The target is an Hda lid domain-containing protein from a Gammaproteobacteria bacterium.

Target sequence: MKKTLYDLKQLPIDYSFTINKNFDNFIAENNQFLVDKLITFTKSISDEKSIILLQGDKSSGKTHLCEAIKNYDNKITILINEDYLKFSTQEDYDILIIDNLDRLIINQNNEEYLFSLINEAILNSKSILVTTTKNIEDIKFTIPDLKSRLKWDLIFKINDLNDINKIRVLEKLAGDRGFNLTTKVSNFIMKNYRRDLFFLCNAIKTIDYNSLSEKNNITIPFVKKIMEYKNN

Starting binder, an 86-residue miniprotein: SYDVAELEREIEALLRRLGIRLDAPVVVEPNPDPDGNILVEIDGDGSFNFDPDDDPDAIPMRIKIKMVLRPSGRASYEIELTPPPR

Structure prediction before any mutation:
């Protein structure tokens, strides 16, 4: 059964919390320096540059990048997403993150609220990160000035990782959990199952959970057994 | 008005800050539009390095840069990183 980022957020248990921390580590390794550079861009170039639009498809790890930024040391961050739309304007903060803005603004009341919030953040010289799945030109805005604001400073488009970098991520995840994937096993996974990062992360978690004391003996038959076993 | 060499240096500084390295030098060929903006497009092969001080693994990327320089002097950027196809 496929798990998506939204399914992980809907899990009611400690497992989801643990997965997010480990997931943040390997996603953050590839994106943490990008995050640091994007934040430094908004602070170090000029007070006039306030907004970074981060565009990527739904499997690009944008939400996990936003969570990694929220946990970044020495910065107070407000994260707005589908689960948390309210924001107290009296809170002092350094960074405003609006995750999946294109989904949030389907509701026009949300669009008006977010536009006002973005304008206030600009006026107070805050750093603003907005993520979208769609290309900004394909998003239907009811407030044209919001579109103009999002394009004004930096649009940074992150496209999916190539297969080589995905294999490196798989091997890193395995290593972080204390087991080793040989190149042969990593290639098997890449060729026989879905290649999106969230599926691959779940694959590593499933292997880890089921390997227990056999961590140094991960074979293709073992992976097939694990990946094709349904746990209901 | 604008100075091509200054635009090249500004773009090079931005790319360095973002951990982006083009294989070829930055060459700016500005393209004025009817509204008085100066448009710059750069499309090339290069790499993206998450930690250039500690990490030898520069990730190969196709890099597209679009810059709009307005008459006010303010610049807007669009930067797209695409892993090369297999």
């Amino acid at each position: 059964m496929k798990k998506t980022l939204y399914d992980l957020k809907q899990l009611p248990i400690d497992y989801s919390f643990t997965i997010n921390k480990n997931f943040d580590n390997f996603i953050a390794e590839n994106n943490q320096f990008l995050v640091d550079k994007l934040i430094t861009f908004t602070k170090s170039i000029s007070d006039e540059k306030s907004i970074i639009l981060l565009q990527g498809d739904k499997s690009s790890g944008k939400t996990h990048l936003c969570e990694a930024i929220k946990n970044y040391d020495n910065k107070i961050t407000i994260l707005i997403n589908e689960d948390y739309l309210k924001f107290s304007t009296q809170e002092d903060y350094d960074i405003l993150i609006i995750d999946n803005l294109d989904r949030l603004i389907i509701n026009q009341n949300n669009e008006e609220y977010l536009f006002s919030l973005i304008n206030e953040a600009i006026l107070n010289s805050k750093s603003i990160l907005v993520t979208t799945t769609k290309n900004i030109e394909d998003i239907k805005f009811t407030i044209p000035d919001l579109k103009s604001r999002l394009k004004w400073d930096l649009i940074f488009k992150i496209n999916d990782l190539n297969d080589i970098n995905k294999i490196r991520v798989l091997e890193k995840l395995a290593g972080d959990r204390g087991f080793n994937l040989t190149t042969k096993v990593s290639n098997f996974i890449m060729k026989n199952y879905r290649r999106d990062l969230f599926f691959l992360c779940n694959a590593i978690k499933t292997i880890d959970y089921n390997s227990l004391s056999e961590k140094n003996n991960i074979t293709i038959p073992f992976v097939k057994k694990i990946m094709e076993y349904k746990n209901n | 008005s604008y100075d091509v060499a200054e635009l090249e240096r500004e773009i090079e500084a931005l790319l360095r800050r973002l951990g982006i390295r083009l294989d070829a030098p930055v060459v700016v060929e500005p393209n004025p539009d009817p509204d008085g903006n100066i448009l710059v497009e750069i499309d090339g092969d290069g790499s993206f390095n998450f930690d250039p001080d500690d990490d030898p693994d520069a990730i190969p990327m196709r890099i597209k840069i679009k810059m709009v320089l307005r008459p006010s002097g303010r610049a807007s950027y669009e930067i797209e990183l695409t892993p090369p196809p297999r």

All the structures and binding effects we discuss here are computed, and none has been measured.

## Mutant 1: L14W

We begin in the binder's first helix, where L14 rests against the target's F41, and make it a tryptophan. Predicted affinity decreases, so the starting design remains the incumbent, our best so far. The mutant cannot be placed reliably on the target, perhaps because the indole ring needs more room than this spot offers.

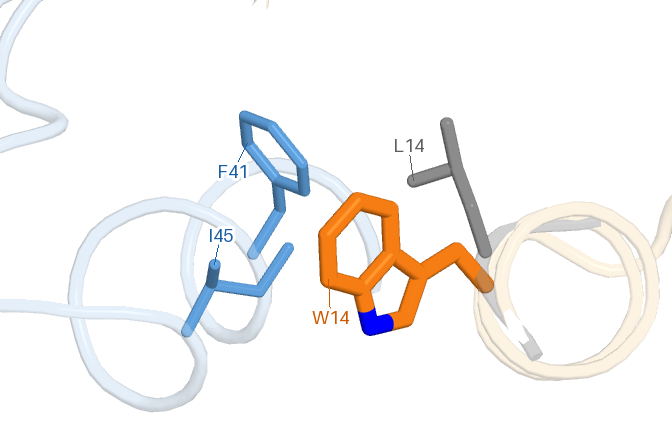
L14W near target F41 and I45, with the old side chain in gray, the new one in orange and target residues in blue. Throughout, dashed lines are the polar contacts of just the one model drawn; the description keeps to bonds found in a majority of the models.

## Mutant 2: L81H

Binder L81 belongs to strand 4. Its side chain lies against target F156, while its backbone hydrogen-bonds to K157 and N159. With histidine here, predicted binding is much weaker, and we keep the leucine. No dependable binding mode emerges. Histidine could make the same backbone bonds, so the likelier problem is a polar ring in a hydrophobic site.

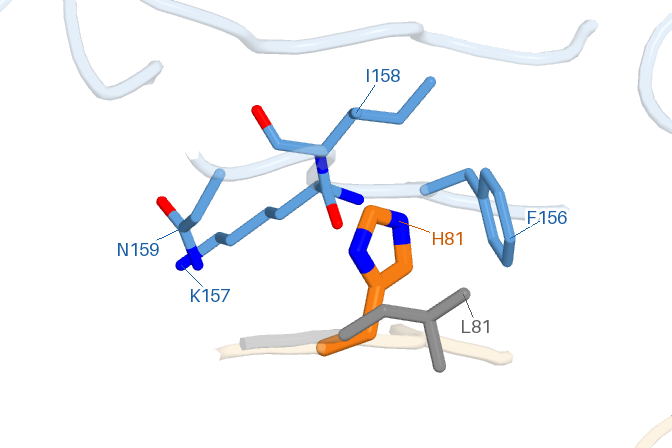
L81H beside target F156, K157, I158 and N159.

## Mutant 3: D57S/E78S

Binder D57, in a loop, has no lasting contact with the target. E78, on strand 4, lies against target I155 and K157 and forms a salt bridge with the lysine. The double serine mutant comes out ahead in the prediction and becomes the incumbent.

S57 now meets target D176, S78 only grazes I155, and binder L18 picks up F41. Removing a negative charge near D176 may relieve enough repulsion to cover the lost salt bridge, but the two edits are not tested separately.

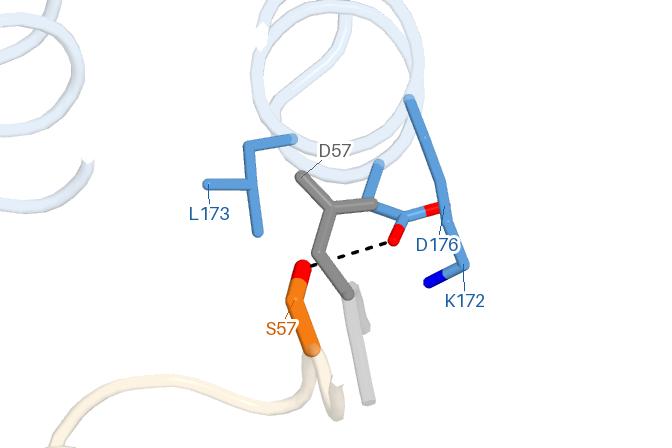
D57S with target K172, L173 and D176.

## Mutant 4: F48L/R70K/S76D

In the incumbent, loop residue F48 contacts target F156 and I158. Binder R70, on strand 3, leans on target W152, and S76, on strand 4, hydrogen-bonds to that tryptophan's backbone. The combination is computed to be strongly unfavorable and is dropped.

The complex is too uncertain to read. A smaller hydrophobe at 48, a lost guanidinium at 70 and an acid near target D153 could each contribute.

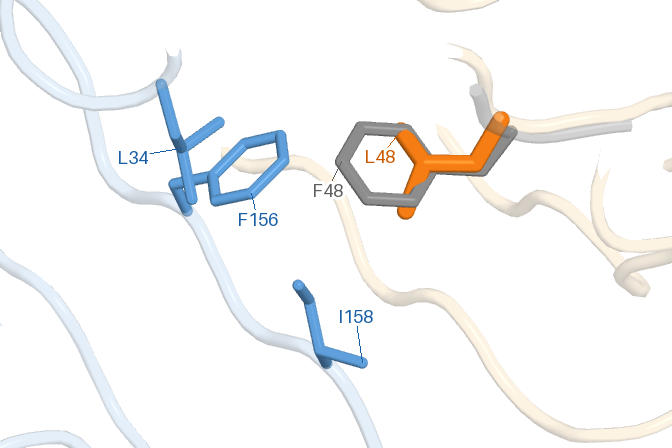
F48L among target L34, F156 and I158.

## Mutant 5: R70H/Y77R/L81F

Binder R70 touches target W152. Y77 sits against F41 and I45 and pairs its backbone with D153 and I155, while L81 contacts F156 and I158 and pairs with K157 and N159. This mutant underperforms badly in silico, leaving the incumbent in place.

There is no trustworthy pose to inspect. Putting a charged arginine beside two hydrophobic target residues is a plausible cost, though we cannot separate it from the other edits.

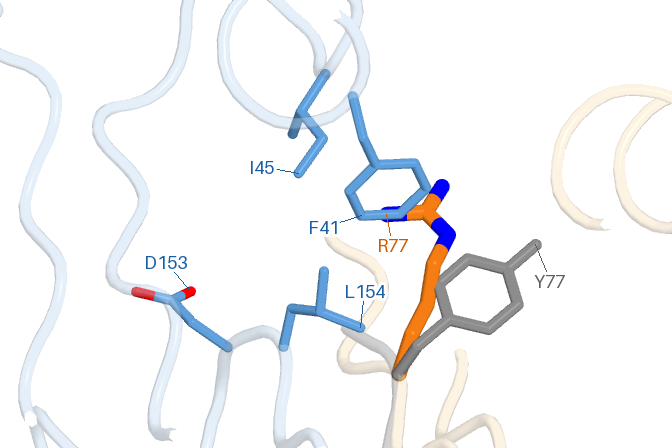
Y77R with target F41, I45, D153 and L154.

## Mutant 6: T82F

Toward the end of strand 4, binder T82 touches and hydrogen-bonds to target N159. When phenylalanine replaces it, predicted affinity increases, and we carry the edit forward.

F82 keeps the contact without the hydrogen bond. Elsewhere, binder F50 trades target L34 for L197, P56 reaches D176, and S57 hydrogen-bonds to R177. The benefit may come from a broader surface against N159 or from these shifts in the binder's loop.

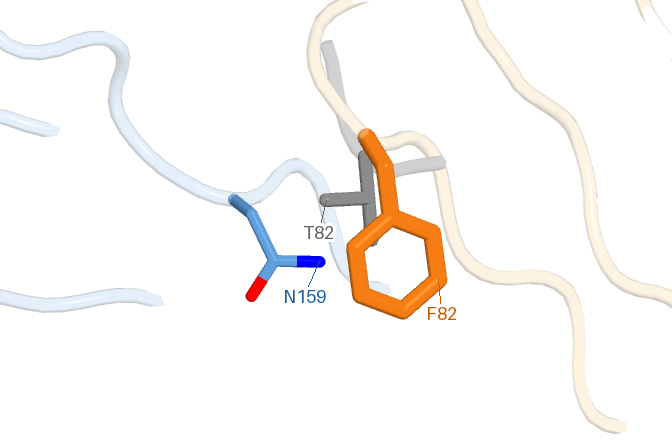
T82F next to target N159.

## Mutant 7: L14A/E29F/R74K

Binder L14 touches target F41, and loop residue E29 has no persistent partner. R74, on strand 4, lies against target W152 and forms salt bridges with E48 and D153. The triple mutant falls far behind in the prediction, so none of these edits stays.

Its position on the target is unresolved. Alanine may be too small at 14, and lysine may bridge two acids less well than arginine, but neither idea is tested alone.

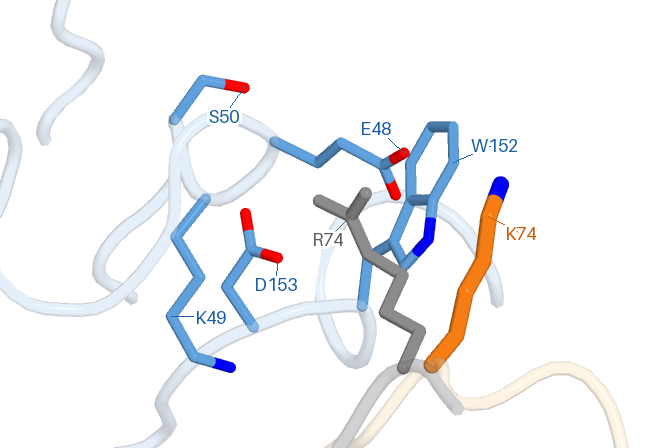
R74K with target E48, K49, S50, W152 and D153.

## Mutant 8: L14V

We return to binder L14 and its contact with target F41, this time with valine. The mutant outperforms the incumbent in silico and takes its place.

V14 only brushes F41, so the contacts do not explain the gain. Taken with the tryptophan result, it suggests that a compact side chain lets the helix settle more comfortably.

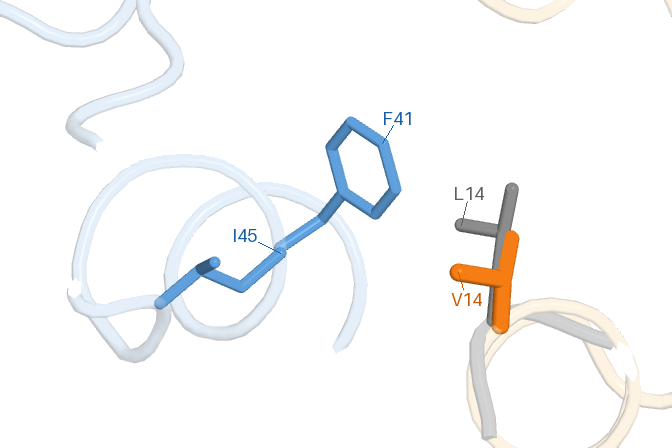
L14V facing target F41 and I45.

## Mutant 9: F50W/I79T

Binder F50 contacts target L197, F198 and C201, and its backbone hydrogen-bonds to K37. I79, in the middle of strand 4, lies against L154 and F156 and pairs with the backbone of I155 and K157. Predicted binding is far weaker for this pair of edits, and we discard both.

No clear arrangement of the complex is found. Tryptophan may crowd its site, or threonine may bring a hydroxyl into a patch that suits hydrocarbon.

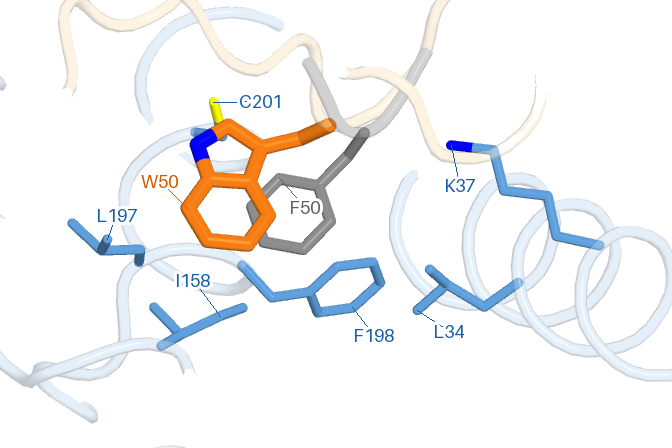
F50W among target L34, K37, I158, L197, F198 and C201.

## Mutant 10: L18F/F48R

Binder L18, in the first helix, touches target F41, L154 and F156, and binder F48 also touches F156. Predicted affinity decreases sharply, and the incumbent holds.

The mutant finds no convincing place to sit. Both edits address one hydrophobic patch, which may tolerate the added bulk or the added charge poorly.

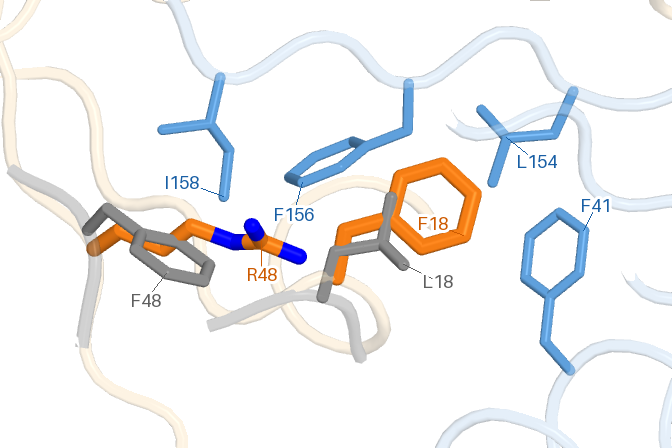
L18F and F48R with target F41, L154, F156 and I158.

## Mutant 11: Y77S

In the incumbent, the only steady contacts of binder Y77 are backbone hydrogen bonds to target D153 and I155. Changing it to serine is computed to be highly unfavorable, so tyrosine stays.

The modelled pose becomes unreliable, although serine has the same backbone groups. The ring meets F41 and I45 in an earlier design, and it may help fill this region or support the strand itself.

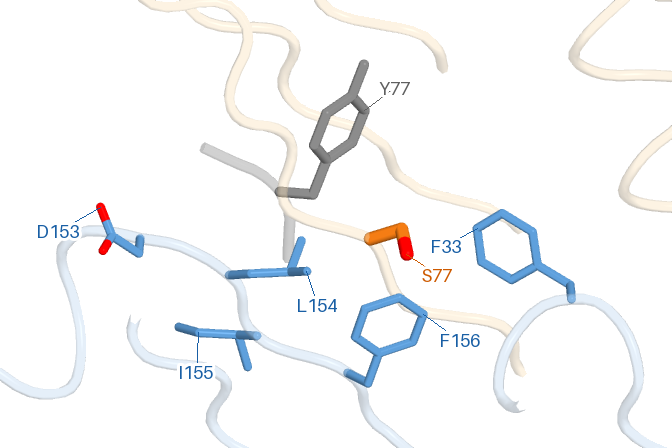
Y77S with target F33, D153, L154, I155 and F156.

## Mutant 12: P56H/L81F/F82H

Binder P56 rests on target D176 and R177. L81 contacts F156 and I158 and bonds through its backbone to K157 and N159, and F82 lies against N159. The mutant comes out far behind in the prediction and is set aside.

H56 keeps both neighbors and hydrogen-bonds to the D176 backbone, while H82 hydrogen-bonds to N159. F81 preserves the strand pairing but loses I158, and binder I20 loses F156. The new polar bonds may fail to repay poorer hydrophobic packing, though no single edit can be blamed.

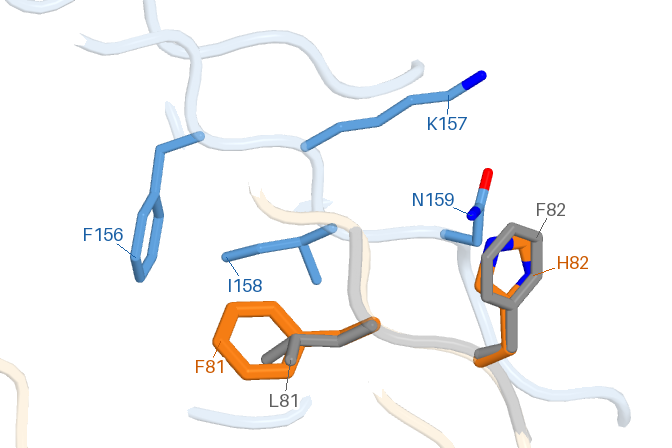
L81F and F82H along target F156, K157, I158 and N159.

## Mutant 13: E10R/S78E/P84L

Neither binder E10, in the first helix, nor P84, in the tail, has a steady target contact, and S78 just grazes target I155. With all three changed, predicted binding is stronger, and we have a new incumbent.

The restored E78 again lies against I155 and K157 and forms its salt bridge. R10 stays clear of the target, and L84 only skims V169. Binder V14 and Y77 gain contact with F41, while L18 and I20 lose F156. The salt bridge is an appealing explanation, but position 78 never changes alone.

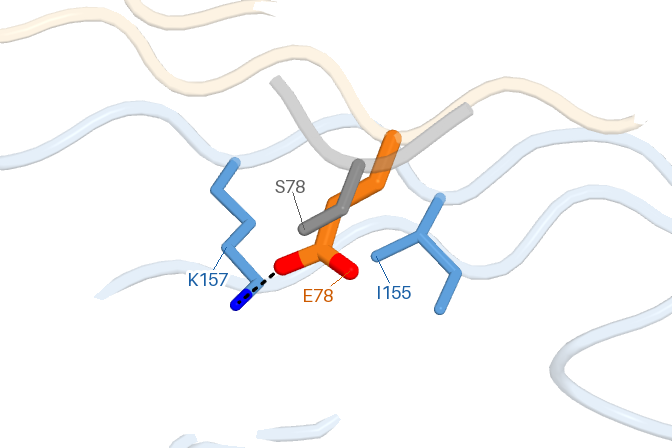
S78E beside target I155 and K157.

## Mutant 14: P52F/I79K

The binder's loop residue P52 sits against target F33 and K37. I79 contacts L154 and F156 and pairs with the backbone of I155 and K157. This mutant underperforms by a wide margin in silico, and we retain neither edit.

The prediction settles on no firm pose. Lysine would bring charge into the hydrophobic patch, and losing proline could also reshape the loop.

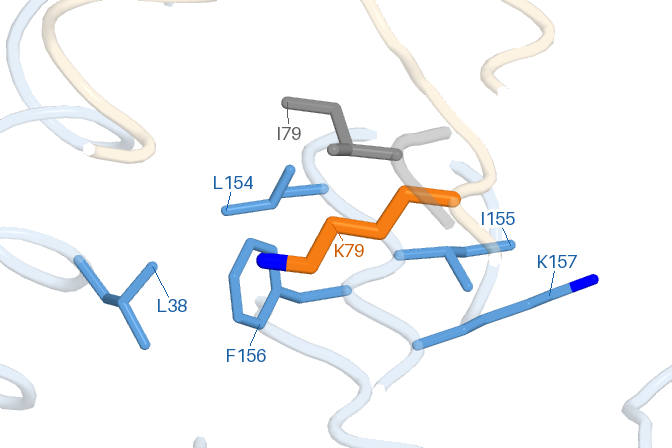
I79K with target L38, L154, I155, F156 and K157.

## Mutant 15: P83Q/R86W

Binder P83 closes strand 4 against target N159, L161 and L197, and the terminal R86 touches K172. Predicted affinity decreases, so the incumbent is unchanged.

Q83 keeps only L161 of those partners and adds a hydrogen bond to N165, which binder P85 no longer touches. W86 lies against R168 and K172 and bonds to R168 through its backbone. These additions may not compensate for losing the proline's compact fit.

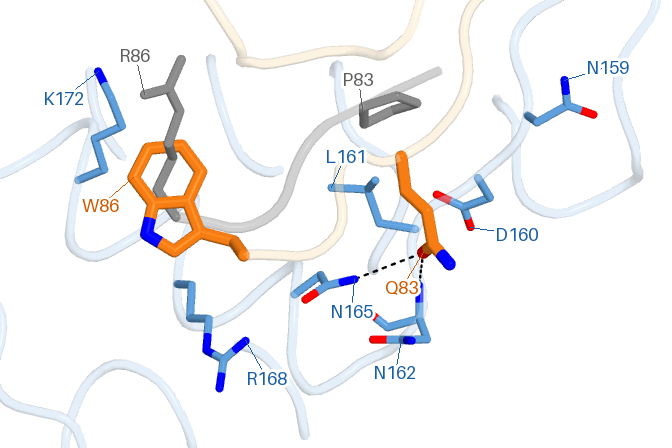
P83Q and R86W with target N159, L161, N165, R168 and K172.

## Mutant 16: S76E

Binder S76 hydrogen-bonds to the backbone of target W152. Glutamate in its place is computed to be very unfavorable, and we keep the serine.

E76 loses that bond and makes only glancing contact with K151, W152 and D153. Nearby, binder R74 loses its salt bridge to D153 and Y77 loses F41, although E80 gains a salt bridge to K157. An acid beside D153 probably unsettles this end of the strand, which also fits the earlier mutant containing S76D.

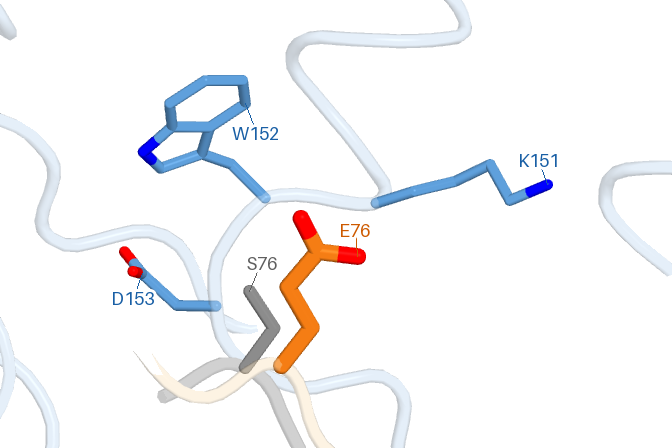
S76E near target K151, W152 and D153.

## Mutant 17: F48Y/F50M

In the binder's loop, F48 touches target F156 and F50 touches F198. The mutant comes out behind in the prediction and is not adopted.

Both contacts survive, with Y48 adding I158 and M50 adding C201. However, binder R74 loses its hydrogen bond to the W152 backbone and Y77 loses F41. Those losses may outweigh the gains, though the contacts give no clear answer.

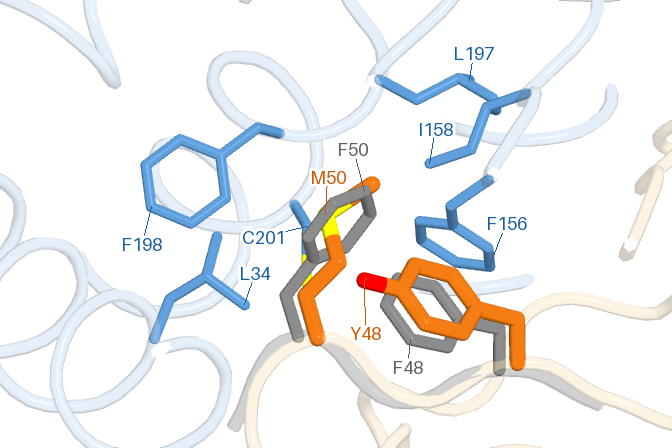
F48Y and F50M with target L34, F156, I158, L197, F198 and C201.

## The design and its target

The best design overall is mutant 13, which carries E10R/L14V/D57S/T82F/P84L relative to the start. Its predicted binding is much stronger than the starting design's, and its interface is modelled with confidence.

Final sequence: SYDVAELERRIEAVLRRLGIRLDAPVVVEPNPDPDGNILVEIDGDGSFNFDPDDDPSAIPMRIKIKMVLRPSGRASYEIELFPLPR

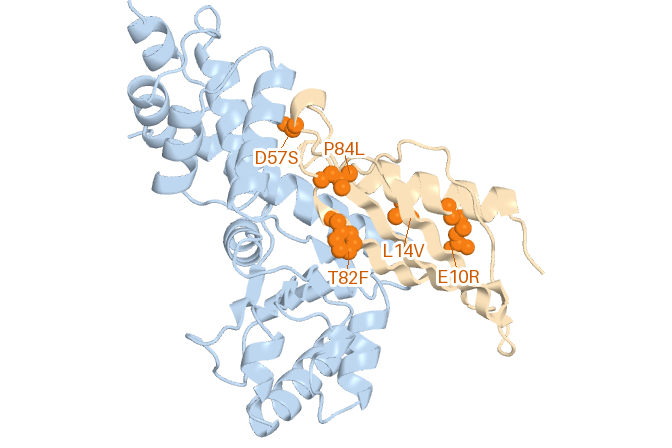
The final complex, with the target in pale blue, the binder in pale orange and the side chains that differ from the start as orange spheres.

So what does this target want? The predictions favor a binder strand that pairs through Y77, I79 and L81 with the target's backbone from D153 to N159. Those side chains should be large and mostly hydrophobic, to cover target F41, I45, L154 and F156. Serine at 77 and histidine at 81 are each very costly in the prediction, and the combinations with a polar residue at 79 fare poorly too.

Around that strand, the predictions favor a small hydrogen-bonding residue at binder position 76, valine at 14 and phenylalanine at 82. With less direct evidence, they support binder R74 facing target D153, E78 facing K157, phenylalanines at 48 and 50, and proline at 83. In the loop, binder D51 and D54 form salt bridges with target K205, while D54 and the neutral S57 engage R177.

The features to avoid, as modelled, are great bulk at 14, an acid at 76, and charged or small polar side chains on the hydrophobic patch. Extra contacts elsewhere do not guarantee stronger predicted binding.